Side-chain substitutions in an antibody Fv against chorismate mutase

The surface that the antibody covered on this Chloroflexota chorismate mutase was made mostly of loops, with a few residues from strands and helices. It presented exposed backbone, nonpolar side chains and charges of both signs. All structures and binding outcomes described here were computed predictions, and none was measured by experiment.

Target sequence: MLMAVRGVRGATTVRANDGKAIFDATAELLRILTELNGLRADDIGYVWFTVTPDLDAAFPADAARVGLGWTDVPLICGREIPVPGALDMCVRVLIAWNTSKTQKEIRHAFLRGAKALRPAWAVDLPNDGRKGER

Starting Fv: VH: QVQLVQSGAEVKKPGASVKVSCKAFGYDFLYQRVHWVRQAPGQGLEWVGWIKPANGKTRYAQKFQGRVTMTRDTSISTAYMELSRLRSDDTAVYYCARYLYEEGIATNSWGQGTMVTVSS VL: DIQMTQSPSSVSASVGDRVTIACQASQYVSSYLNWYQQRPGKAPQLLIYKASNLQSGVPSRFSGSGSGTDFTLTINSLQPEDFATYYCQQNKTDAWTFGGGTKLEIK

Backbone model:
Amino acid sequence: MLMAVRGVRGATTVRANDGKAIFDATAELLRILTELNGLRADDIGYVWFTVTPDLDAAFPADAARVGLGWTDVPLICGREIPVPGALDMCVRVLIAWNTSKTQKEIRHAFLRGAKALRPAWAVDLPNDGRKGER
Amino acid sequence: QVQLVQSGAEVKKPGASVKVSCKAFGYDFLYQRVHWVRQAPGQGLEWVGWIKPANGKTRYAQKFQGRVTMTRDTSISTAYMELSRLRSDDTAVYYCARYLYEEGIATNSWGQGTMVTVSS
Amino acid sequence: DIQMTQSPSSVSASVGDRVTIACQASQYVSSYLNWYQQRPGKAPQLLIYKASNLQSGVPSRFSGSGSGTDFTLTINSLQPEDFATYYCQQNKTDAWTFGGGTKLEIK
């Protein structure tokens, strides 16, 4: 069966402009996307990250390479367009995935504060809102 | 579902300070700025400033520099605006507001307003 | 700071009329211009965002146009519930500024 390239989208928010915080939030996002879709590194063509201008302490791509072991996957990071009124402290990802699935079968994941961006693609986590409530 | 709930009305004398609170419900408080806007009786809307809840960064309108302090308590999803050295012309309704624009869609919420009256 | 000049300051019109409210920015704001409706004693409510997009639940008789520095809000076929004050607001910068307001009185 022929594989097709499908786009997998994700987004999350980061509590601080700190290298560990960016790494951990990005790794969490990628692990959720992996679990929801059954991603394998060998099937990924590339991964594109963007960060909002308030995040510059680390490359989110490090979470993919070091955190998930995606050492052969091409990765690129860019700065998100600073549209007025945009969400703060946000990491976004686009994954090019070779799969026999249709686009409707792809599971996207918008986590944490990024759930506000795409409610239909929101994924709830066990500790959502805990830090904001404490 | 999203709601901003403000503290109650205040009556103050000239020279005093006032601290207005704004509690957020129904969205992730850390990642959307809280703006403060005031409206004197019979007058228009005047921007006071904003705070980023995640890190406490602020920006104030030049008119209020040196008299306004915006803070937040992330554990209770609450923003604060304190205005010092009050004058009679600080009498106004003070609103908190948020605005998010993403993917061609805007969401906007305002608190109910807090009347601050400054009189001798 | 970007100054917003709004005209007229007040207008009186009949049900069914067409009303146009103008807003001019002192500097280029692209399309980052919002319109708010404020009823007496209530907080403002977003009516139009990014110059021309109607907020969810806003009747189609409202429309916004303009870009750069010159913007208009148009209300076609005025209804009794449109009695309110209208404000433009730029958010091209994160330091918001508002027009002086237009009070709409309906006979």
């Amino acid at each position: 069966m022929l594989m097709a390239v499908r786009g997998v989208r994700g987004a999350t928010t980061v509590r601080a402009n700190d290298g560990k915080a960016i790494f951990d939030a990005t790794a969490e996002l990628l692990r959720i996307l992996t679990e929801l879709n059954g991603l394998r590194a060998d099937d990924i063509g590339y991964v594109w990250f963007t960060v909002t201008p308030d995040l510059d302490a680390a490359f989110p791509a490090d979470a993919a390479r070091v955190g998930l072991g995606w050492t052969d996957v091409p990765l690129i990071c860019g700065r998100e367009i600073p549209v007025p009124g945009a969400l703060d402290m946000c990491v976004r990802v686009l994954i090019a995935w070779n799969t026999s699935k249709t686009q409707k079968e792809i599971r996207h994941a918008f986590l944490r504060g990024a759930k506000a961006l795409r409610p239909a693609w929101a994924v709830d986590l066990p500790n959502d809102g805990r830090k904001g409530e404490r | 579902q999203v709601q901003l709930v403000q503290s109650g009305a205040e009556v103050k004398k000239p020279g005093a300070s006032v601290k207005v609170s704004c509690k957020a419900f129904g969205y992730d408080f850390l990642y959307q700025r809280v703006h403060w806007v005031r409206q004197a009786p019979g007058q228009g809307l005047e921007w006071v400033g904003w705070i980023k809840p995640a890190n406490g960064k602020t920006r104030y309108a030049q008119k209020f520099q040196g008299r306004v302090t915006m803070t937040r308590d992330t554990s209770i999803s609450t923003a604060y605006m304190e205005l010092s050295r009050l004058r009679s012309d600080d009498t106004a309704v003070y609103y908190c507001a948020r605005y998010l624009y993403e993917e061609g869609i805007a969401t906007n919420s305002w608190g109910q307003g807090t009347m601050v009256t400054v009189s001798s | 700071d970007i100054q917003m000049t709004q005209s007229p300051s007040s207008v009186s019109a009949s049900v069914g009329d067409r009303v146009t409210i103008a807003c001019q920015a002192s500097q280029y704001v692209s399309s980052y211009l919002n319109w708010y409706q404020q009823r007496p004693g209530k907080a403002p409510q977003l009516l139009i965002y990014k110059a021309s997009n109607l907020q969810s639940g806003v009747p189609s008789r409202f429309s916004g146009s303009g870009s750069g520095t010159d913007f208009t809000l148009t209300i076609n076929s005025l209804q009794p519930e449109d009695f309110a004050t209208y404000y433009c607001q730029q958010n091209k910068t994160d330091a918001w500024t508002f027009g002086g307001g237009t009070k709409l009185e309906i006979k």

Residues are numbered sequentially along each chain. Each mutant was made from, and compared with, the best design so far, called the reference. At first this was the starting Fv.

The first mutant, light Y32W, replaced a CDR-L1 tyrosine that rested against target P84. The substitution made predicted binding no different, and it was not kept. The tryptophan reached target V83 as well as P84, but the extra nonpolar contact apparently added little.

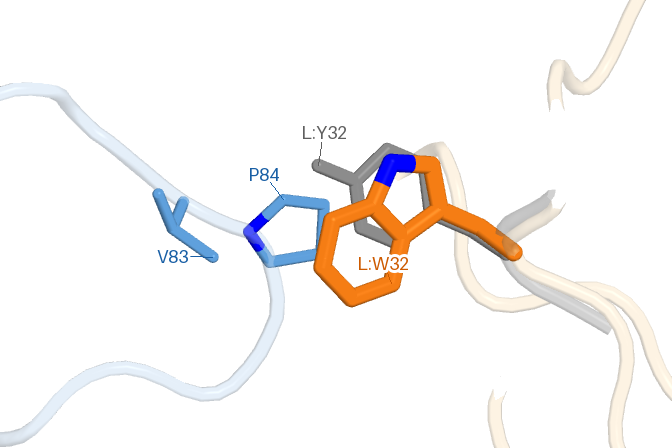
Light Y32W, with the old side chain in gray, the new one in orange, and target V83 and P84 in blue. In every panel, a dashed line is a polar contact in that particular model; the text counts only contacts that most of the models share.

Heavy Y31F removed the hydroxyl from a CDR-H1 tyrosine that lay among target T13, V14, R15, L87, M89 and G113 and shared a backbone hydrogen bond with target D88. In the predictions it appeared neutral, and the tyrosine stayed. Phenylalanine preserved all of these contacts, which suggested that they depended on the ring and main chain rather than the hydroxyl.

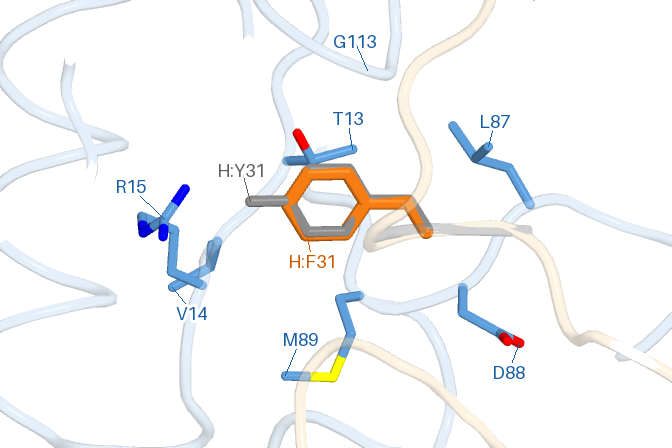
Heavy Y31F with target T13, V14, R15, L87, D88, M89 and G113.

Light N91F placed an aromatic ring in CDR-L3, where the asparagine had only grazed target P84. Predicted binding was flat, and the reference stood. The ring settled against P84, while heavy Y31 lost contact with target L87 and G113, and heavy Y99 with target G85. The gain and the losses may have cancelled.

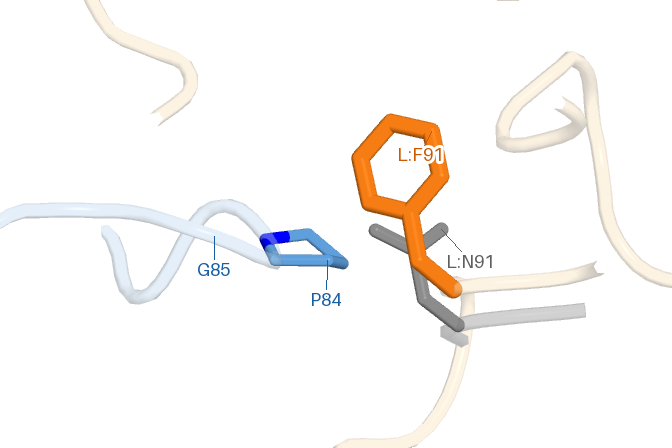
Light N91F with target P84 and G85.

Heavy Y31W enlarged the ring that lay between target residues 13 to 15 and target L87 and M89. Here computed binding held steady, and the mutant was set aside. Tryptophan kept target T13, V14, R15 and G113 but gave up L87, M89 and the backbone bond to D88. Heavy D28 also lost its hold on G113, while heavy A54 came against R15. The contacts did not explain why these losses cost so little.

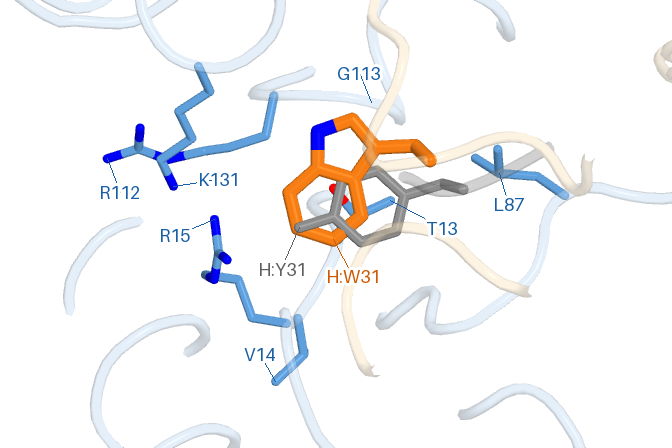
Heavy Y31W with target T13, V14, R15, L87, R112, G113 and K131.

Heavy R33K exchanged one basic residue for another at a CDR-H1 position that formed a salt bridge with target D88. The modelled interface was plausibly as stable as before, and arginine was retained. Lysine made the same bridge, so a positive charge on a long side chain seemed sufficient.

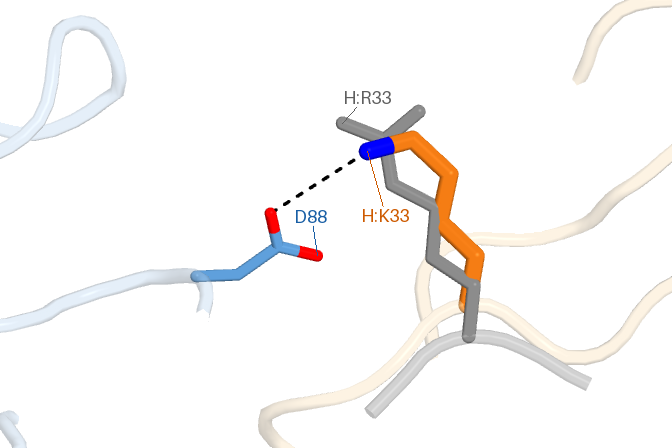
Heavy R33K with target D88.

Heavy K52N replaced a CDR-H2 lysine that formed a salt bridge with target D54 and lay against target D88. Relative to the reference, it made the predicted interaction far weaker, and it was discarded. Asparagine scarcely reached either aspartate. It probably lacked both the length and the charge to pair with this acidic patch.

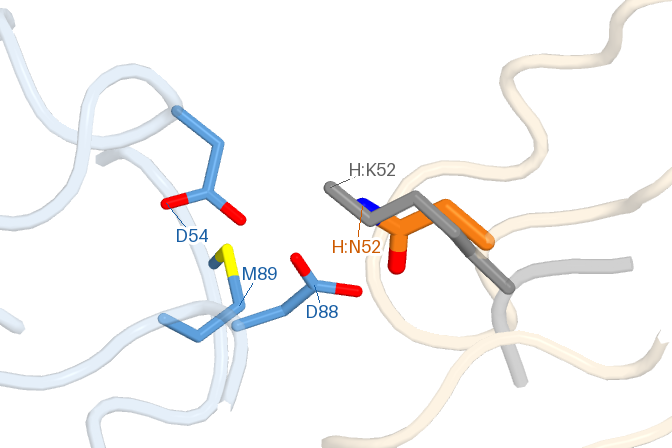
Heavy K52N with target D54, D88 and M89.

Light N91H put an imidazole in place of the asparagine that skimmed target P84. It made predicted binding stronger, and this mutant became the reference. Histidine lay against P84, heavy L100 gained contact with target A86, and heavy Y99 lost target G85. Phenylalanine had also reached P84 without benefit, so the smaller, more polar ring may have fitted better, meeting the proline without disturbing heavy Y31.

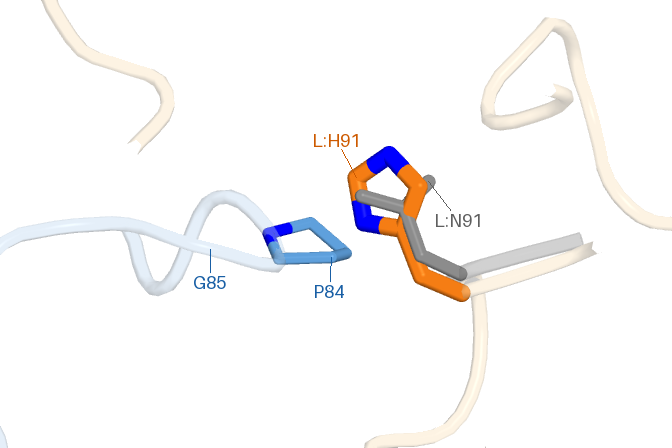
Light N91H with target P84 and G85.

Heavy L100W enlarged a CDR-H3 leucine that sat against target A86 and L87. In the predictions it appeared to compromise binding severely, and the leucine stayed. Tryptophan kept L87 but exchanged A86 for target A116 and L117. Heavy Y31 lost L87, and heavy Y101 lost its packing against target G85 while gaining a backbone bond to A86. The bulky ring may have crowded its neighbours around this target loop, although the contacts alone did not account for so large a loss.

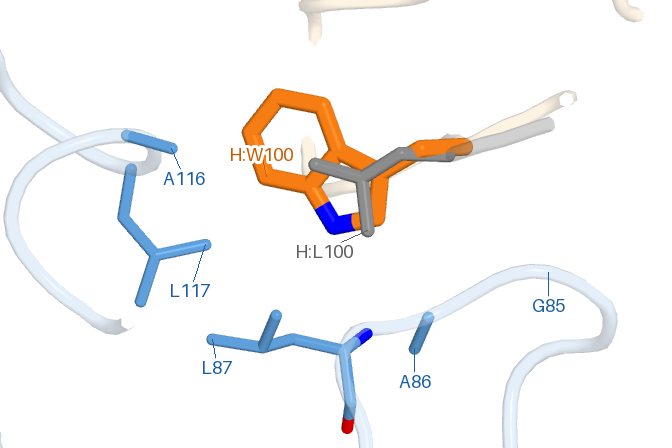
Heavy L100W with target G85, A86, L87, A116 and L117.

The next mutant combined heavy A54Q in CDR-H2 with heavy T107K in CDR-H3. The alanine had only brushed target R15 and M89, and the threonine had made no lasting contact. Predicted binding went up, and both substitutions joined light H91 in the reference. The glutamine lay against R15 and M89 and hydrogen-bonded to the R15 backbone, while the lysine bonded to the backbone of target A116. Heavy K52 gained M89, though heavy D28 lost its hydrogen bond to target G113 and heavy Y101 its packing against target G85. Longer polar side chains plausibly helped by reaching exposed backbone, but neither substitution was tested alone.

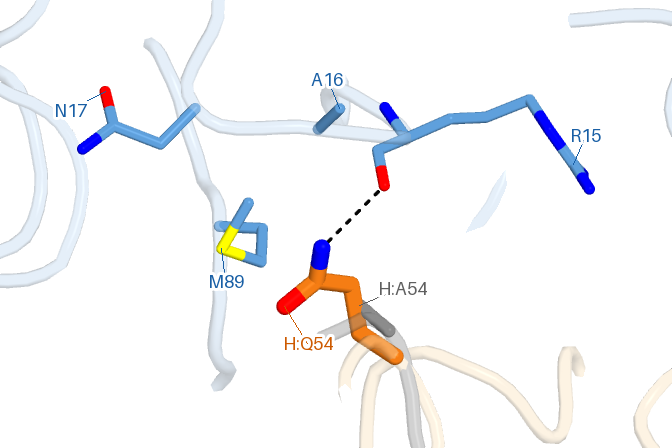
Heavy A54Q with target R15, A16, N17 and M89.

Heavy K52H replaced the lysine that paired with target D54 and now touched both target D88 and M89. Here computed binding fell sharply, and the reference was unchanged. Histidine touched and hydrogen-bonded to D88, but the salt bridge and the M89 contact were gone, and nearby packing shifted. As with asparagine, the likely cause was the loss of a positive charge within reach of target D54.

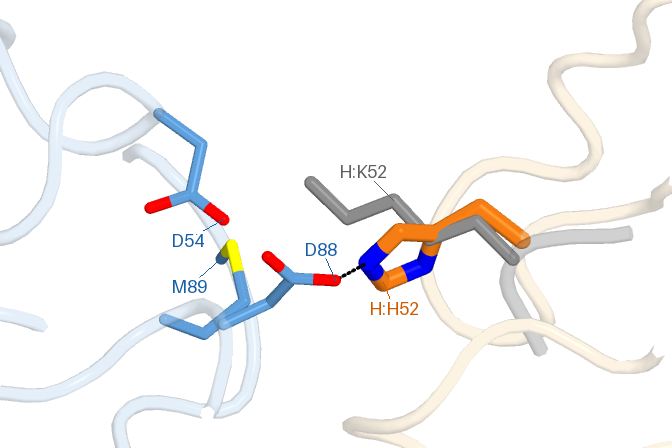
Heavy K52H with target D54, D88 and M89.

Heavy D28S removed a charge from a CDR-H1 position that touched target G113. The modelled interface was plausibly as stable as before, and the aspartate was kept. Serine left G113 and hydrogen-bonded to the backbone of target R134, perhaps trading one modest contact for another.

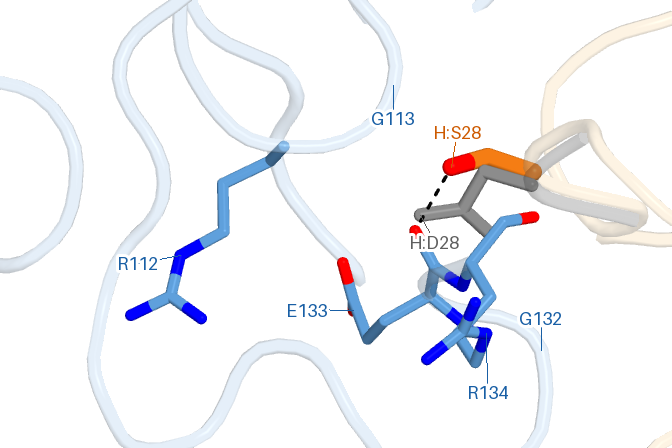
Heavy D28S with target R112, G113, G132, E133 and R134.

Heavy E102D shortened a CDR-H3 glutamate that formed a salt bridge with target R92, bonded to the backbone of target L87 and touched target A86 and L117. Relative to the reference, it made the predicted interaction stronger, and it was carried forward. Aspartate kept all of those contacts. Beside it, heavy E103 gained a salt bridge to R92 and contact with L117, and heavy Y101 gained a backbone bond to A86, while heavy K107 lost its bond to target A116. The shorter side chain may have drawn this part of CDR-H3 closer to the target.

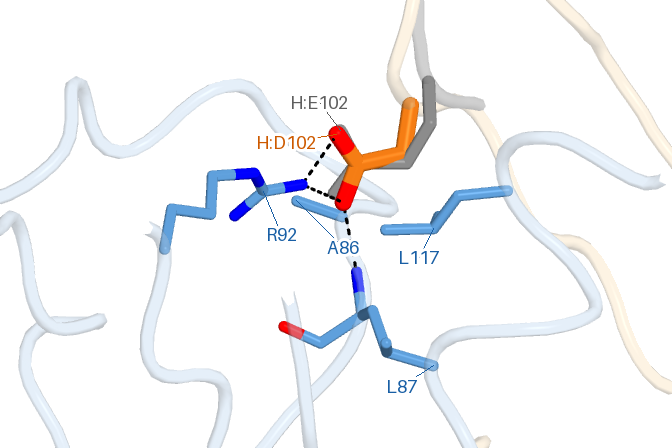
Heavy E102D with target A86, L87, R92 and L117.

Heavy Q32Y introduced a ring in CDR-H1, where the glutamine had made only glancing contact with target L87 and A116. It made predicted binding weaker and was dropped. Tyrosine pressed against L87 and bonded to the backbone of target G113. However, heavy Y31 lost L87 and its backbone bond to target D88, and heavy D28 lost G113. Crowding was a possible cause, though heavy Y31W had tolerated similar losses.

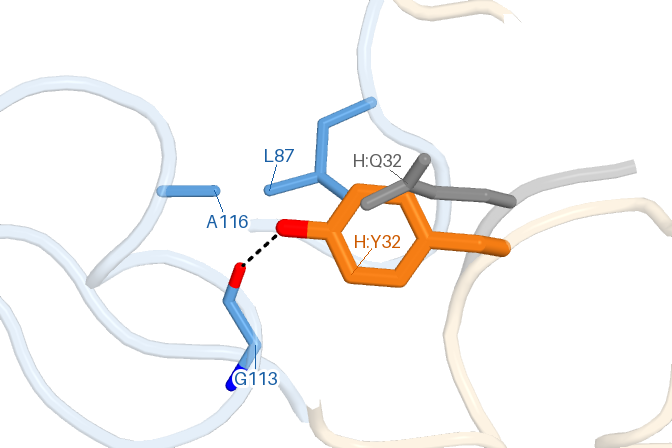
Heavy Q32Y with target L87, G113 and A116.

Another mutant paired heavy Y31F with heavy Y101N. The first tyrosine occupied its site among target residues 13 to 15, 87 to 89 and G113. The second, in CDR-H3, touched target V83 and shared backbone bonds with target G85 and A86. In the predictions the pair appeared neutral, and neither was kept. Phenylalanine lost only G113, while asparagine retained just the bond to G85, and heavy L100 exchanged A86 for target L117. The surviving backbone bonds may have been enough to hold the loops in register.

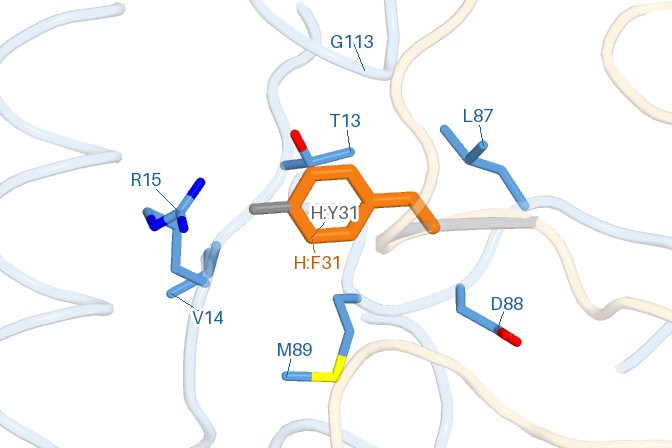
Heavy Y31F with target T13, V14, R15, L87, D88, M89 and G113.

The best design overall carried light N91H with heavy A54Q, E102D and T107K. Its predicted binding was far better than that of the starting Fv, and its interface was modelled with confidence.

Final Fv: VH: QVQLVQSGAEVKKPGASVKVSCKAFGYDFLYQRVHWVRQAPGQGLEWVGWIKPQNGKTRYAQKFQGRVTMTRDTSISTAYMELSRLRSDDTAVYYCARYLYDEGIAKNSWGQGTMVTVSS VL: DIQMTQSPSSVSASVGDRVTIACQASQYVSSYLNWYQQRPGKAPQLLIYKASNLQSGVPSRFSGSGSGTDFTLTINSLQPEDFATYYCQQHKTDAWTFGGGTKLEIK

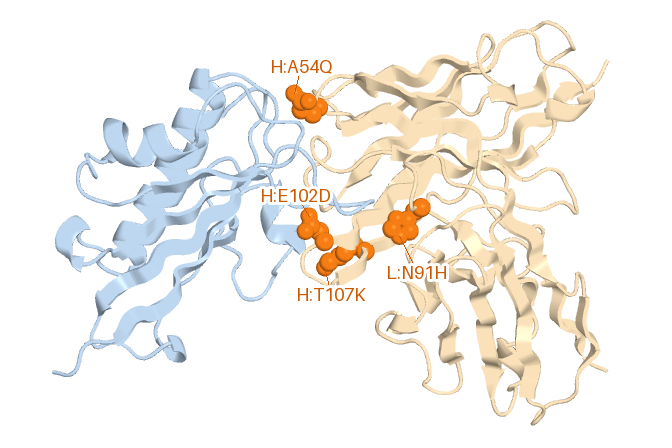
The final complex, with the target in pale blue, the Fv in pale orange and the side chains that differ from the start as orange spheres.

Taken together, the predictions favored a binder that followed the target loop from V83 to M89 and matched the charges around it. The acidic patch of target D54 and D88 called for lysine at heavy 52 and accepted either arginine or lysine at heavy 33. The basic patch suited a short aspartate at heavy 102, next to heavy E103, which in the final model formed salt bridges with target R9, R92 and R118. Along the loop, the favored residues were an aromatic at heavy 31, leucine at heavy 100 and histidine at light 91, with backbone pairing at heavy 101. Glutamine at heavy 54 and lysine at heavy 107 were favored as a pair, though only the glutamine kept its contacts in the final model.

The predictions disfavored shorter, largely uncharged residues at heavy 52, tryptophan at heavy 100 and tyrosine at heavy 32. Tryptophan at heavy 31 or light 32 brought no gain. On this surface, a new contact was a poor guide to predicted binding unless the response of the neighbouring residues was also considered.